Interviewer: The target is the mitotic spindle assembly checkpoint protein MAD2B-like isoform X1, from Limulus polyphemus, and the binder is a nanobody. Each chain is numbered sequentially as shown.
Target sequence: MEVCKVAADIYSEFMEVAINIILYWRNVYPAGAFEKGKIYNIPVHIAVHPEVQSYIENCIKIIHKLIENNEVEQVVICIFDRTLKPIEQFIFDIKIPTIHTLDENNCFLDVELALRSFCLKIATFSGIIEPDPLAFCFAVQLHTKESTGAALAFNEDVADEKSPWIEADSEHVTVKGGVIVPLRAATTCLGKMQLYIIRTKKEG
Starting binder sequence: QVQLQESGGGLVQAGGSLRLSCAVSGITFSGLLLYWYRQAPGKQRELVAIIDFVGVARYADSAKGRFTISRDNTKNTVYLQMDNLKPEDTAVYYCNAAGSGADYWGQGTQVTVSS

The two are predicted to dock like this:
């Protein structure tokens, strides 16, 4: 079974859950805009606003294709204030093995436990570091390996369906003067994932 | 050159409806935060509604339940549907966009609600 195909299914499902959890715990939308669900055997919160659901779904389709083609490097959830200044970024670094076949029966249990731990860490972090009261909206930003060049959905769009996001390289989209907070890293049969946050430095 | 052009204002009887439009050009529309403000004679400009680039709307208390903001990224246009209009809604309505660290305003469109 091809690793990139399996990773695309599993990681894209995880990214959908993770985006929703981030939106909830970081107060991007009010708590009443979410309903409870259960994923990875833990309670989670899922946005109910149709426009948010549609945006996330479109992002996930693109993420799935990029992972399937082994082209993803980072998935970034960027939180902005009302003036579109970035104030907090959740950065998922993803590395998938280049050539690998899955022949281990218990690989998926380890993957599920790792993905659950990322979700729990986001919630735990929010109990330690309060969400910024200026949090207003969000975008998903994708960083890819540049070898294929222009496969990105965001090219001045031309009326494609509703997948606007800001393409970025590491230099242009970082929260300026930000503090890096590592949250979790895991290695599984589907590769390596690392989550860290860059946030606006508070005075003091 | 960024341009915001409002339309759809006019005279309407109390209880009636109007739909304002704001066409945006010269900037990538899908990445904008979009606002409607209004200013009545002798009063300060006040926020009416906001819509973010994923389509989530937020409203001032005076607009909740009567006004609806929406956006159409294929037409580069933001709308304000105003229902059950009252004389106190009489004002110049302004379209406003925030993006790329800058703030852009339209010239305004007059809405007059007669009793």
């Amino acid at each position: 079974m091809e690793v990139c195909k399996v990773a695309a299914d599993i990681y894209s499902e995880f990214m959908e859950v993770a985006i929703n959890i981030i939106l909830y715990w970081r107060n991007v939308y009010p708590a009443g805009a979410f309903e409870k669900g259960k994923i990875y055997n833990i309670p989670v919160h899922i946005a109910v606003h149709p426009e948010v659901q549609s945006y996330i779904e479109n992002c996930i389709k693109i993420i799935h294709k990029l992972i399937e083609n082994n082209e993803v490097e980072q998935v970034v959830i960027c939180i902005f204030d009302r003036t579109l200044k970035p104030i907090e970024q959740f950065i998922f670094d993803i590395k998938i093995p280049t050539i690998h076949t899955l022949d281990e029966n218990n690989c998926f249990l380890d993957v599920e436990l790792a993905l659950r731990s990322f979700c729990l860490k986001i919630a735990t972090f929010s109990g330690i570091i309060e969400p910024d009261p200026l949090a207003f909206c969000f975008a998903v930003q994708l960083h890819t390996k540049e070898s294929t060049g222009a496969a990105l959905a965001f090219n001045e769009d031309v009326a494609d369906e509703k997948s606007p996001w800001i393409e970025a390289d590491s230099e242009h989209v970082t929260v300026k003067g930000g503090v890096i907070v590592p949250l979790r890293a895991a290695t599984t049969c589907l590769g390596k994932m690392q989550l860290y946050i860059i946030r606006t430095k508070k005075e003091g | 050159q960024v341009q915001l052009q409002e339309s759809g204002g006019g005279l309407v009887q109390a209880g009636g409806s109007l739909r304002l439009s704001c066409a945006v050009s010269g900037i990538t529309f899908s990445g904008l935060l979009l606002y409607w403000y209004r200013q009545a004679p002798g009063k300060q400009r006040e926020l009416v509604a906001i819509i973010d680039f994923v389509g989530v709307a937020r409203y001032a208390d005076s607009a909740k339940g009567r006004f609806t903001i929406s956006r159409d990224n294929t037409k580069n246009t933001v709308y304000l549907q105003m229902d059950n209009l009252k004389p106190e809604d009489t004002a110049v309505y302004y379209c406003n966009a925030a993006g790329s660290g800058a703030d852009y305003w339209g010239q305004g469109t007059q809405v007059t609600v007669s009793s």
Everything said here about binding, structures and outcomes alike, comes from computation, not measurement.

Interviewer: The first candidate carries one mutation in CDR2, R58M. How does it fare against the starting design?

Designer: It is computed to be unfavorable, so the starting design remains the running best. There, the binder's Arg58 rests against the target's Phe136 and its side chain hydrogen-bonds to the backbone of Val28 and Phe136. Met58 is hydrophobic and cannot make those hydrogen bonds, which probably accounts for the loss. The model of the new complex is too uncertain to show what Met58 touches instead.

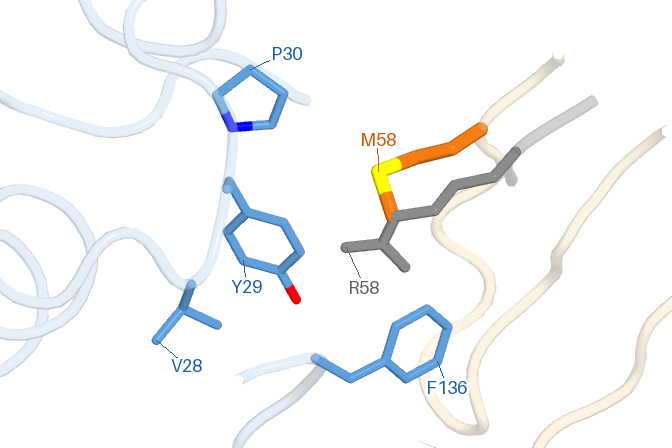
R58M, with the old side chain in gray, the new one in orange and the target's Val28, Tyr29, Pro30 and Phe136 in blue. Dashes in these pictures mark polar contacts in a single prediction; the description keeps to bonds found in a majority of the models.

Interviewer: Next come three mutations together: L33R in CDR1, with F53L and G55H in CDR2. What do they do?

Designer: Together they are computed to be unfavorable, and the starting design is kept. Leu33 sits against the target's Arg82, Leu84 and Phe136, while Phe53 covers Leu84, Phe138 and Ala139. Gly55 only grazes His49 and Glu51. L33R brings a positive charge towards the target's own Arg82, a likely source of repulsion. The new contacts cannot be read with confidence, though, and the three effects cannot be separated.

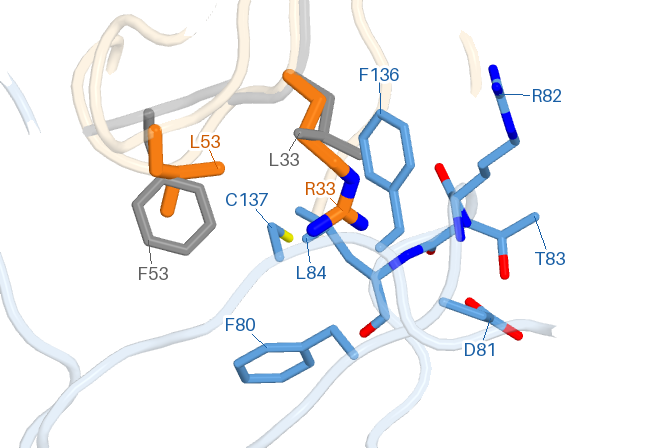
L33R and F53L laid onto the earlier design's pose, near the target's Arg82, Leu84 and Phe136.

Interviewer: The following candidate fills two glycines: G31N in CDR1 and G99L in CDR3. What is the result?

Designer: This pair is computed to be favorable and becomes the running best. Both glycines merely brush the target's Leu84. Asn31 now lies against Trp165, and Leu99 makes light contact with Thr83 and Leu84. Nearby, the binder's Ala98 settles against Thr83, and the backbone of Gly101 hydrogen-bonds to that residue's backbone. Side chains where there were none plausibly give the binder more to hold with, but the gain belongs to the pair.

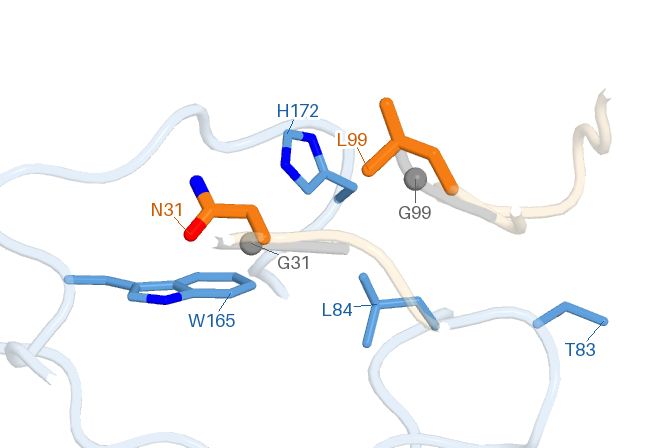
G31N and G99L beside the target's Thr83, Leu84, Trp165 and His172.

Interviewer: From there, V56I in CDR2 is combined with L99A in CDR3. Does the pair help?

Designer: No, it is computed to be unfavorable, and the Asn31/Leu99 design stays the running best. Ile56 keeps Val56's contacts with the target's Tyr29 and His49 and adds Val52. Ala99, however, only skims Leu84, and Ala98 loses Thr83. Arg58 also gives up its hydrogen bond to the backbone of Val28, although Phe53 gains Phe80 and Val54 gains Phe138. The smaller hydrophobic side chain at 99 may be the cost, but neither mutation is tested alone.

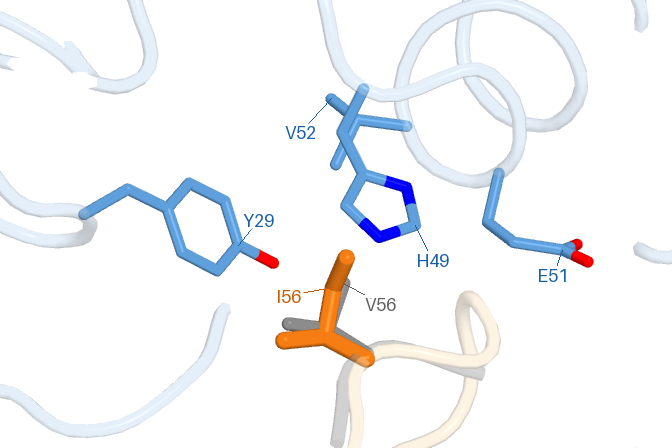
V56I beside the target's Tyr29, His49, Glu51 and Val52.

Interviewer: Now a triple: R58F in CDR2, with A98N and G101D in CDR3. How does that turn out?

Designer: It is computed to be strongly unfavorable, so nothing is carried forward. Before the change, Arg58 hydrogen-bonds to the backbone of the target's Val28 and Phe136, Ala98 rests on Thr83, and Gly101 makes its backbone hydrogen bond there. Phe58, like Met58 earlier, lacks a side chain able to replace the arginine's hydrogen bonds, which likely contributes. How much Asn98 and Asp101 add is unknown, because the modelled complex is unreliable.

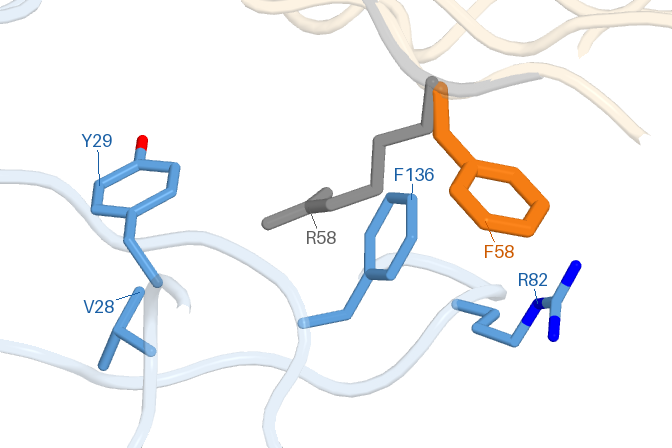
R58F laid onto the earlier design's pose, near the target's Val28, Tyr29, Arg82 and Phe136.

Interviewer: The next candidate changes only CDR1, with L33P. What happens?

Designer: The mutation is computed to be unfavorable, and Leu33 is retained. Leu33 touches the target's Arg82, Leu84 and Phe136, whereas Pro33 keeps only Leu84. Asn31 also comes away from Trp165, and the backbone hydrogen bond between Gly101 and Thr83 disappears. Proline's smaller hydrophobic side chain probably covers this patch less well.

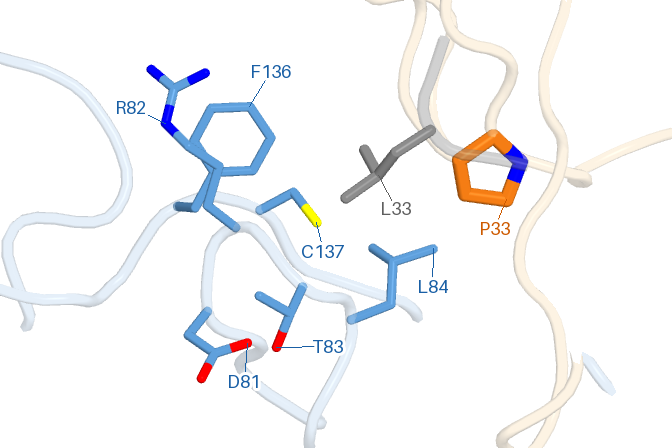
L33P among the target's Arg82, Leu84 and Phe136.

Interviewer: What about two glycines, L33G in CDR1 and F53G in CDR2?

Designer: They are computed to be unfavorable together, leaving the running best unchanged. In that design Leu33 covers the target's Arg82, Leu84 and Phe136, and Phe53 lies against Tyr55, Phe138, Ala139 and Trp165. Glycine has no side chain with which to replace either hydrophobic surface, a sensible explanation for the loss. The pose is too doubtful to say what remains in contact.

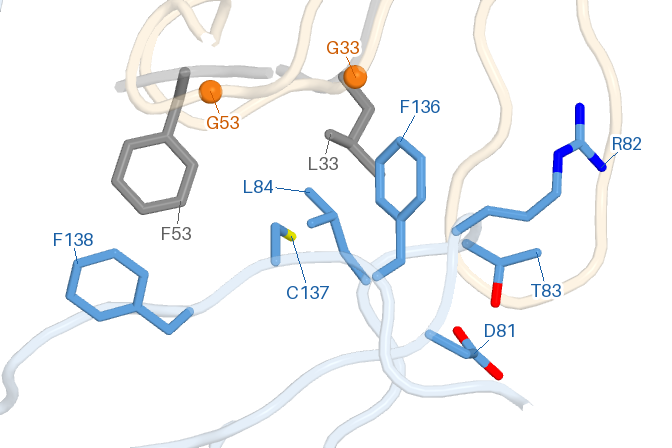
L33G and F53G near the target's Leu84, Phe136 and Phe138.

Interviewer: Another triple follows: L33Y in CDR1, with F53V and V56S in CDR2. Where does it land?

Designer: This one is computed to be strongly unfavorable, and the running best stands. Tyr33 is bulkier and more polar than the leucine it replaces, Val53 is smaller than phenylalanine, and Ser56 swaps a hydrophobic side chain for a polar one beside the target's Tyr29 and His49. A poorer match to a largely hydrophobic surface is a fair inference, but no reliable new contacts show which mutation matters most.

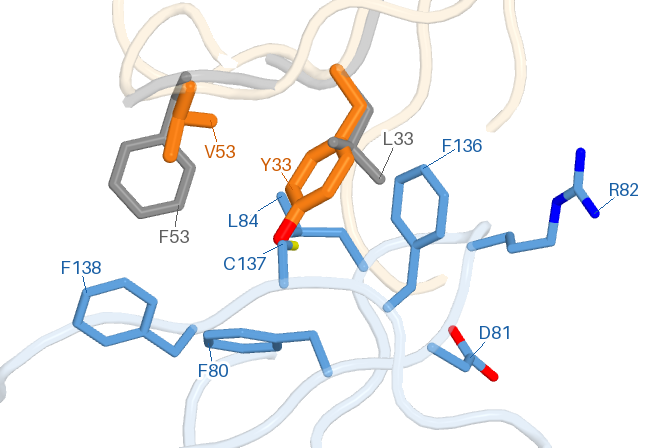
L33Y and F53V laid onto the earlier design's pose, near the target's Arg82, Leu84, Phe136 and Phe138.

Interviewer: Then a single mutation in CDR3, A98V. Is it an advance?

Designer: Yes, it is computed to be favorable, and Val98 joins the running best. Both the old alanine and the new valine lie against the target's Thr83; valine simply offers more hydrophobic surface, which may be why it does better. Phe53 also reaches Phe80. In exchange, Val54 leaves Glu51 and Arg58 loses its hydrogen bond to the backbone of Val28, while keeping the one to Phe136.

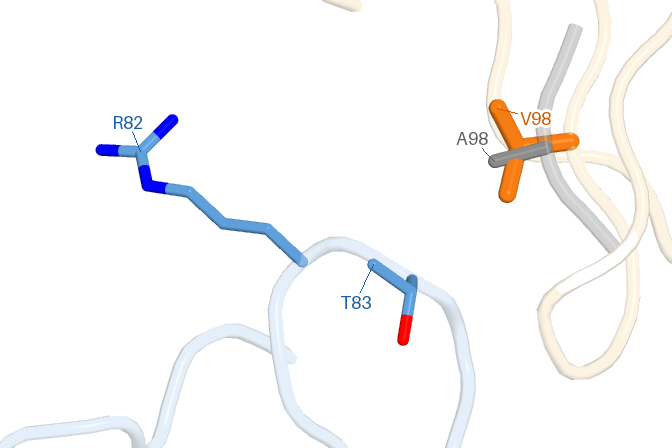
A98V beside the target's Arg82 and Thr83.

Interviewer: On that design, R58E in CDR2 is paired with S100I in CDR3. What do the predictions say?

Designer: The pair is computed to be strongly unfavorable and is dropped. Arg58 holds the backbone of the target's Phe136 through its side chain and lies against that residue, while Ser100 hydrogen-bonds backbone to backbone with Thr83. Glutamate reverses the charge at 58, so it probably cannot stand in for arginine. The part played by Ile100 is unclear, as the complex is not modelled with confidence.

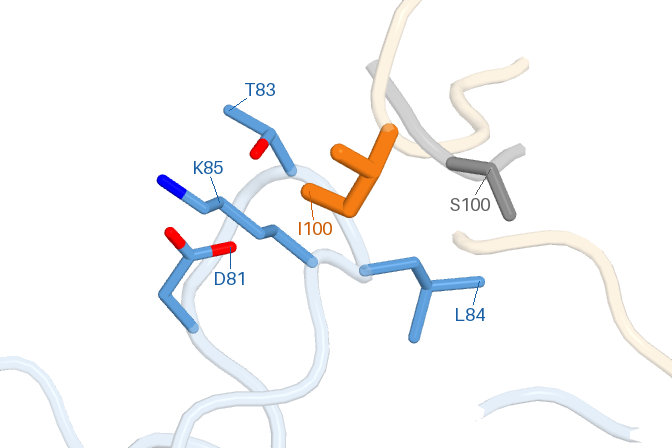
S100I laid onto the earlier design's pose, near the target's Asp81, Thr83, Leu84 and Lys85.

Interviewer: V56S in CDR2 now comes with G101N in CDR3. How is that received?

Designer: It is computed to be strongly unfavorable, so Val56 and Gly101 both stay. Val56 sits against the target's Tyr29 and His49, and Gly101 offers Thr83 a backbone hydrogen bond. Serine gives up hydrophobic surface at 56, a possible part of the penalty. What Asn101 does cannot be told from so uncertain a pose.

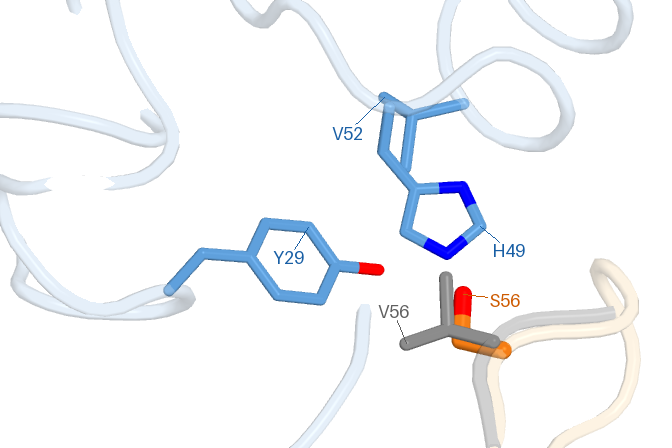
V56S laid onto the earlier design's pose, near the target's Tyr29, His49 and Val52.

Interviewer: The next candidate joins N31Y in CDR1 to G55S in CDR2. Better or worse?

Designer: Worse: the pair is computed to be unfavorable, and Asn31 and Gly55 remain. Tyr31 still lies against the target's Trp165 but lacks the hydrogen bond that Asn31 makes with it, which may explain some of the loss. Ser55 gains contact with Glu51. Elsewhere, Val54 leaves Val52, and the backbone hydrogen bond from Gly101 to Thr83 is gone.

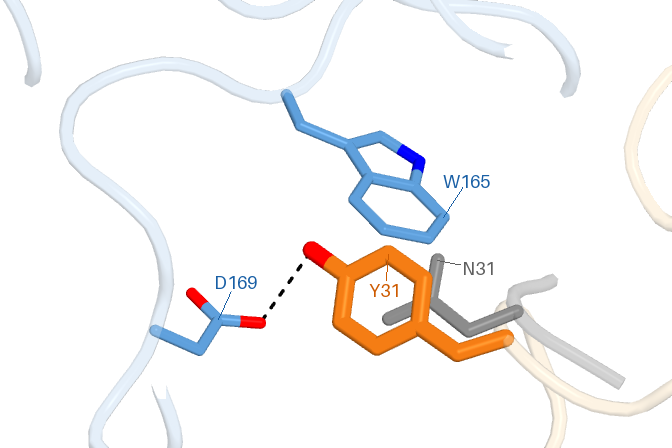
N31Y beside the target's Trp165 and Asp169.

Interviewer: Three mutations come next: F53L and V54P in CDR2, and D103E in CDR3. What is their combined effect?

Designer: The combination is computed to be favorable and becomes the running best. The contacts do not plainly explain why. Phe53 touches the target's Phe80, Leu84, Cys137, Phe138, Ala139 and Trp165, yet Leu53 keeps only Leu84. Pro54 retains Tyr55 and exchanges Val52 for Phe138. Residue 103 has no steady contact with the target before or after. Two hydrogen bonds do appear, from Asp52 to Tyr29 and between the backbones of Ser100 and Leu84, and they may compensate. No single mutation can claim the gain.

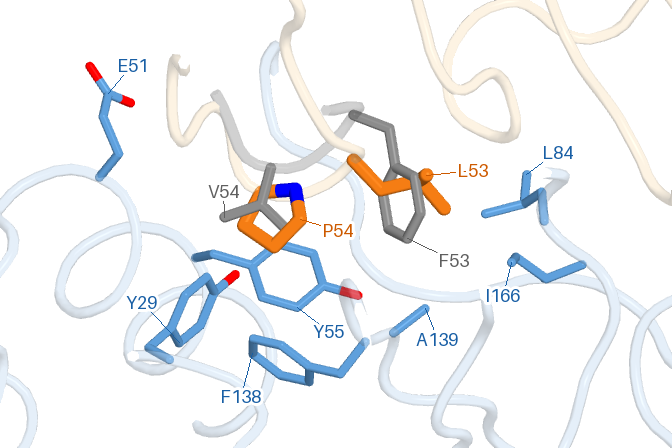
F53L and V54P near the target's Tyr55, Leu84, Phe138 and Ala139.

Interviewer: With that design in hand, CDR1 is changed by L33A. What does it do?

Designer: Alone, it is computed to be strongly unfavorable, and Leu33 is restored. Ala33 stays on the target's Leu84 but no longer reaches Arg82 or Phe136. The lost hydrophobic bulk is the likeliest reason. A new backbone hydrogen bond between Ser100 and Thr83 evidently does not make up for it.

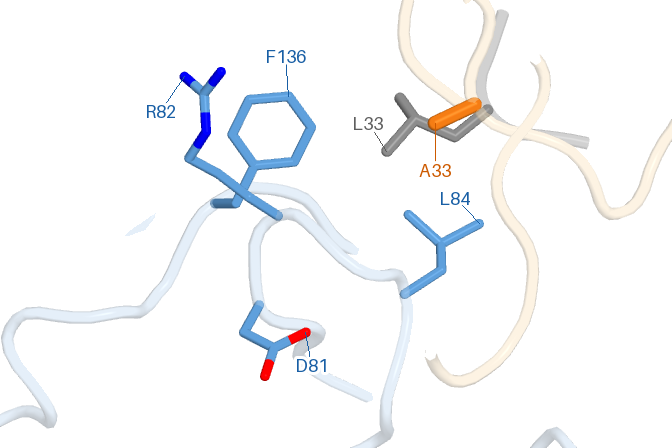
L33A among the target's Asp81, Arg82, Leu84 and Phe136.

Interviewer: Two CDR3 mutations follow, L99I and S100D. Do they improve matters?

Designer: They do: the pair is computed to be favorable and is carried forward as the running best. Leu99 makes only light contact with the target's Thr83 and Leu84, whereas Ile99 lies firmly against Leu84 and Trp165. Asp100 keeps the backbone hydrogen bond to Leu84 and adds contact with Val173. Fuller hydrophobic contact at 99 plausibly helps, though the separate contributions are unknown.

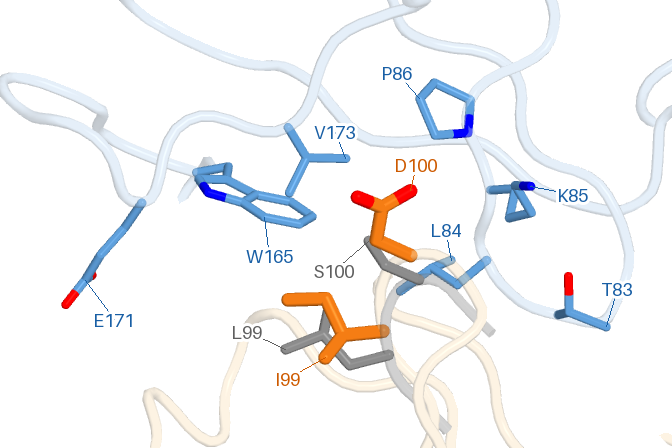
L99I and S100D near the target's Leu84, Trp165 and Val173.

Interviewer: L33A is now placed on this newer design. Does the changed background alter the verdict?

Designer: It does not; the mutation is again computed to be strongly unfavorable, and Leu33 stays. Ala33 once more keeps the target's Leu84 and loses Arg82 and Phe136, consistent with too little hydrophobic bulk. Leu53 also leaves Trp165, and Asn73 loses its hydrogen bond to the backbone of Glu161. One awkward feature does ease, as the binder's Asp72 no longer sits close to the like-charged Glu161.

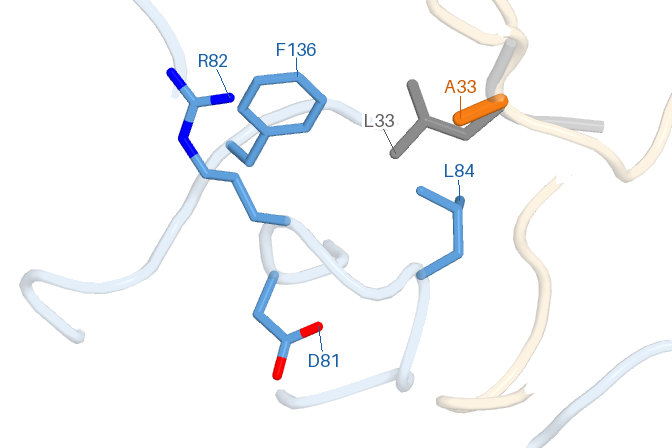
L33A in the newer design, among the target's Asp81, Arg82, Leu84 and Phe136.

Interviewer: Which design is the overall best?

Designer: It is the one with Ile99 and Asp100, which also carries Asn31, Leu53, Pro54, Val98 and Glu103. It is computed to be far more favorable than the starting design, with a confidently modelled interface.
Final binder sequence: QVQLQESGGGLVQAGGSLRLSCAVSGITFSNLLLYWYRQAPGKQRELVAIIDLPGVARYADSAKGRFTISRDNTKNTVYLQMDNLKPEDTAVYYCNAVIDGAEYWGQGTQVTVSS

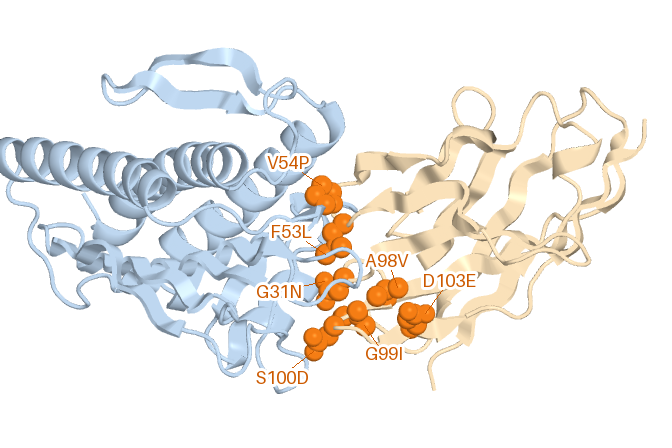
The whole final complex, with the target in pale blue, the binder in pale orange and the side chains that differ from the start as orange spheres.

Interviewer: What, then, does this target want from a binder?

Designer: The predictions favor a mid-sized hydrophobic side chain at position 33, facing the target's Arg82, Leu84 and Phe136. Leucine outranks alanine and proline in single tests, and candidates containing glycine, tyrosine or arginine there also lose. Position 58 calls for arginine, which holds the backbone of Phe136. Methionine fails alone, and phenylalanine and glutamate fail in company.

In CDR3, valine at 98 suits Thr83 better than alanine does. A larger hydrophobic residue at 99 looks useful near Leu84 and Trp165, and aspartate is acceptable at 100, but those lessons come from combined mutations. Gly101 is best left alone: both candidates that replace it lose heavily, though always with other changes.

Asparagine at 31 appears to suit Trp165, and valine at 56 suits Tyr29 and His49, again without isolated proof. Position 53 depends on its surroundings: leucine appears in one losing combination and one winning one, the latter alongside Pro54. Tyr35, Ile50 and Asp52 also make contacts in the final model, but they are never varied, so their importance is open.

What the predictions advise against is shrinking or charging position 33, removing arginine at 58, or placing serine at 56. Asp72, close to the target's Glu161, remains an untested weak spot.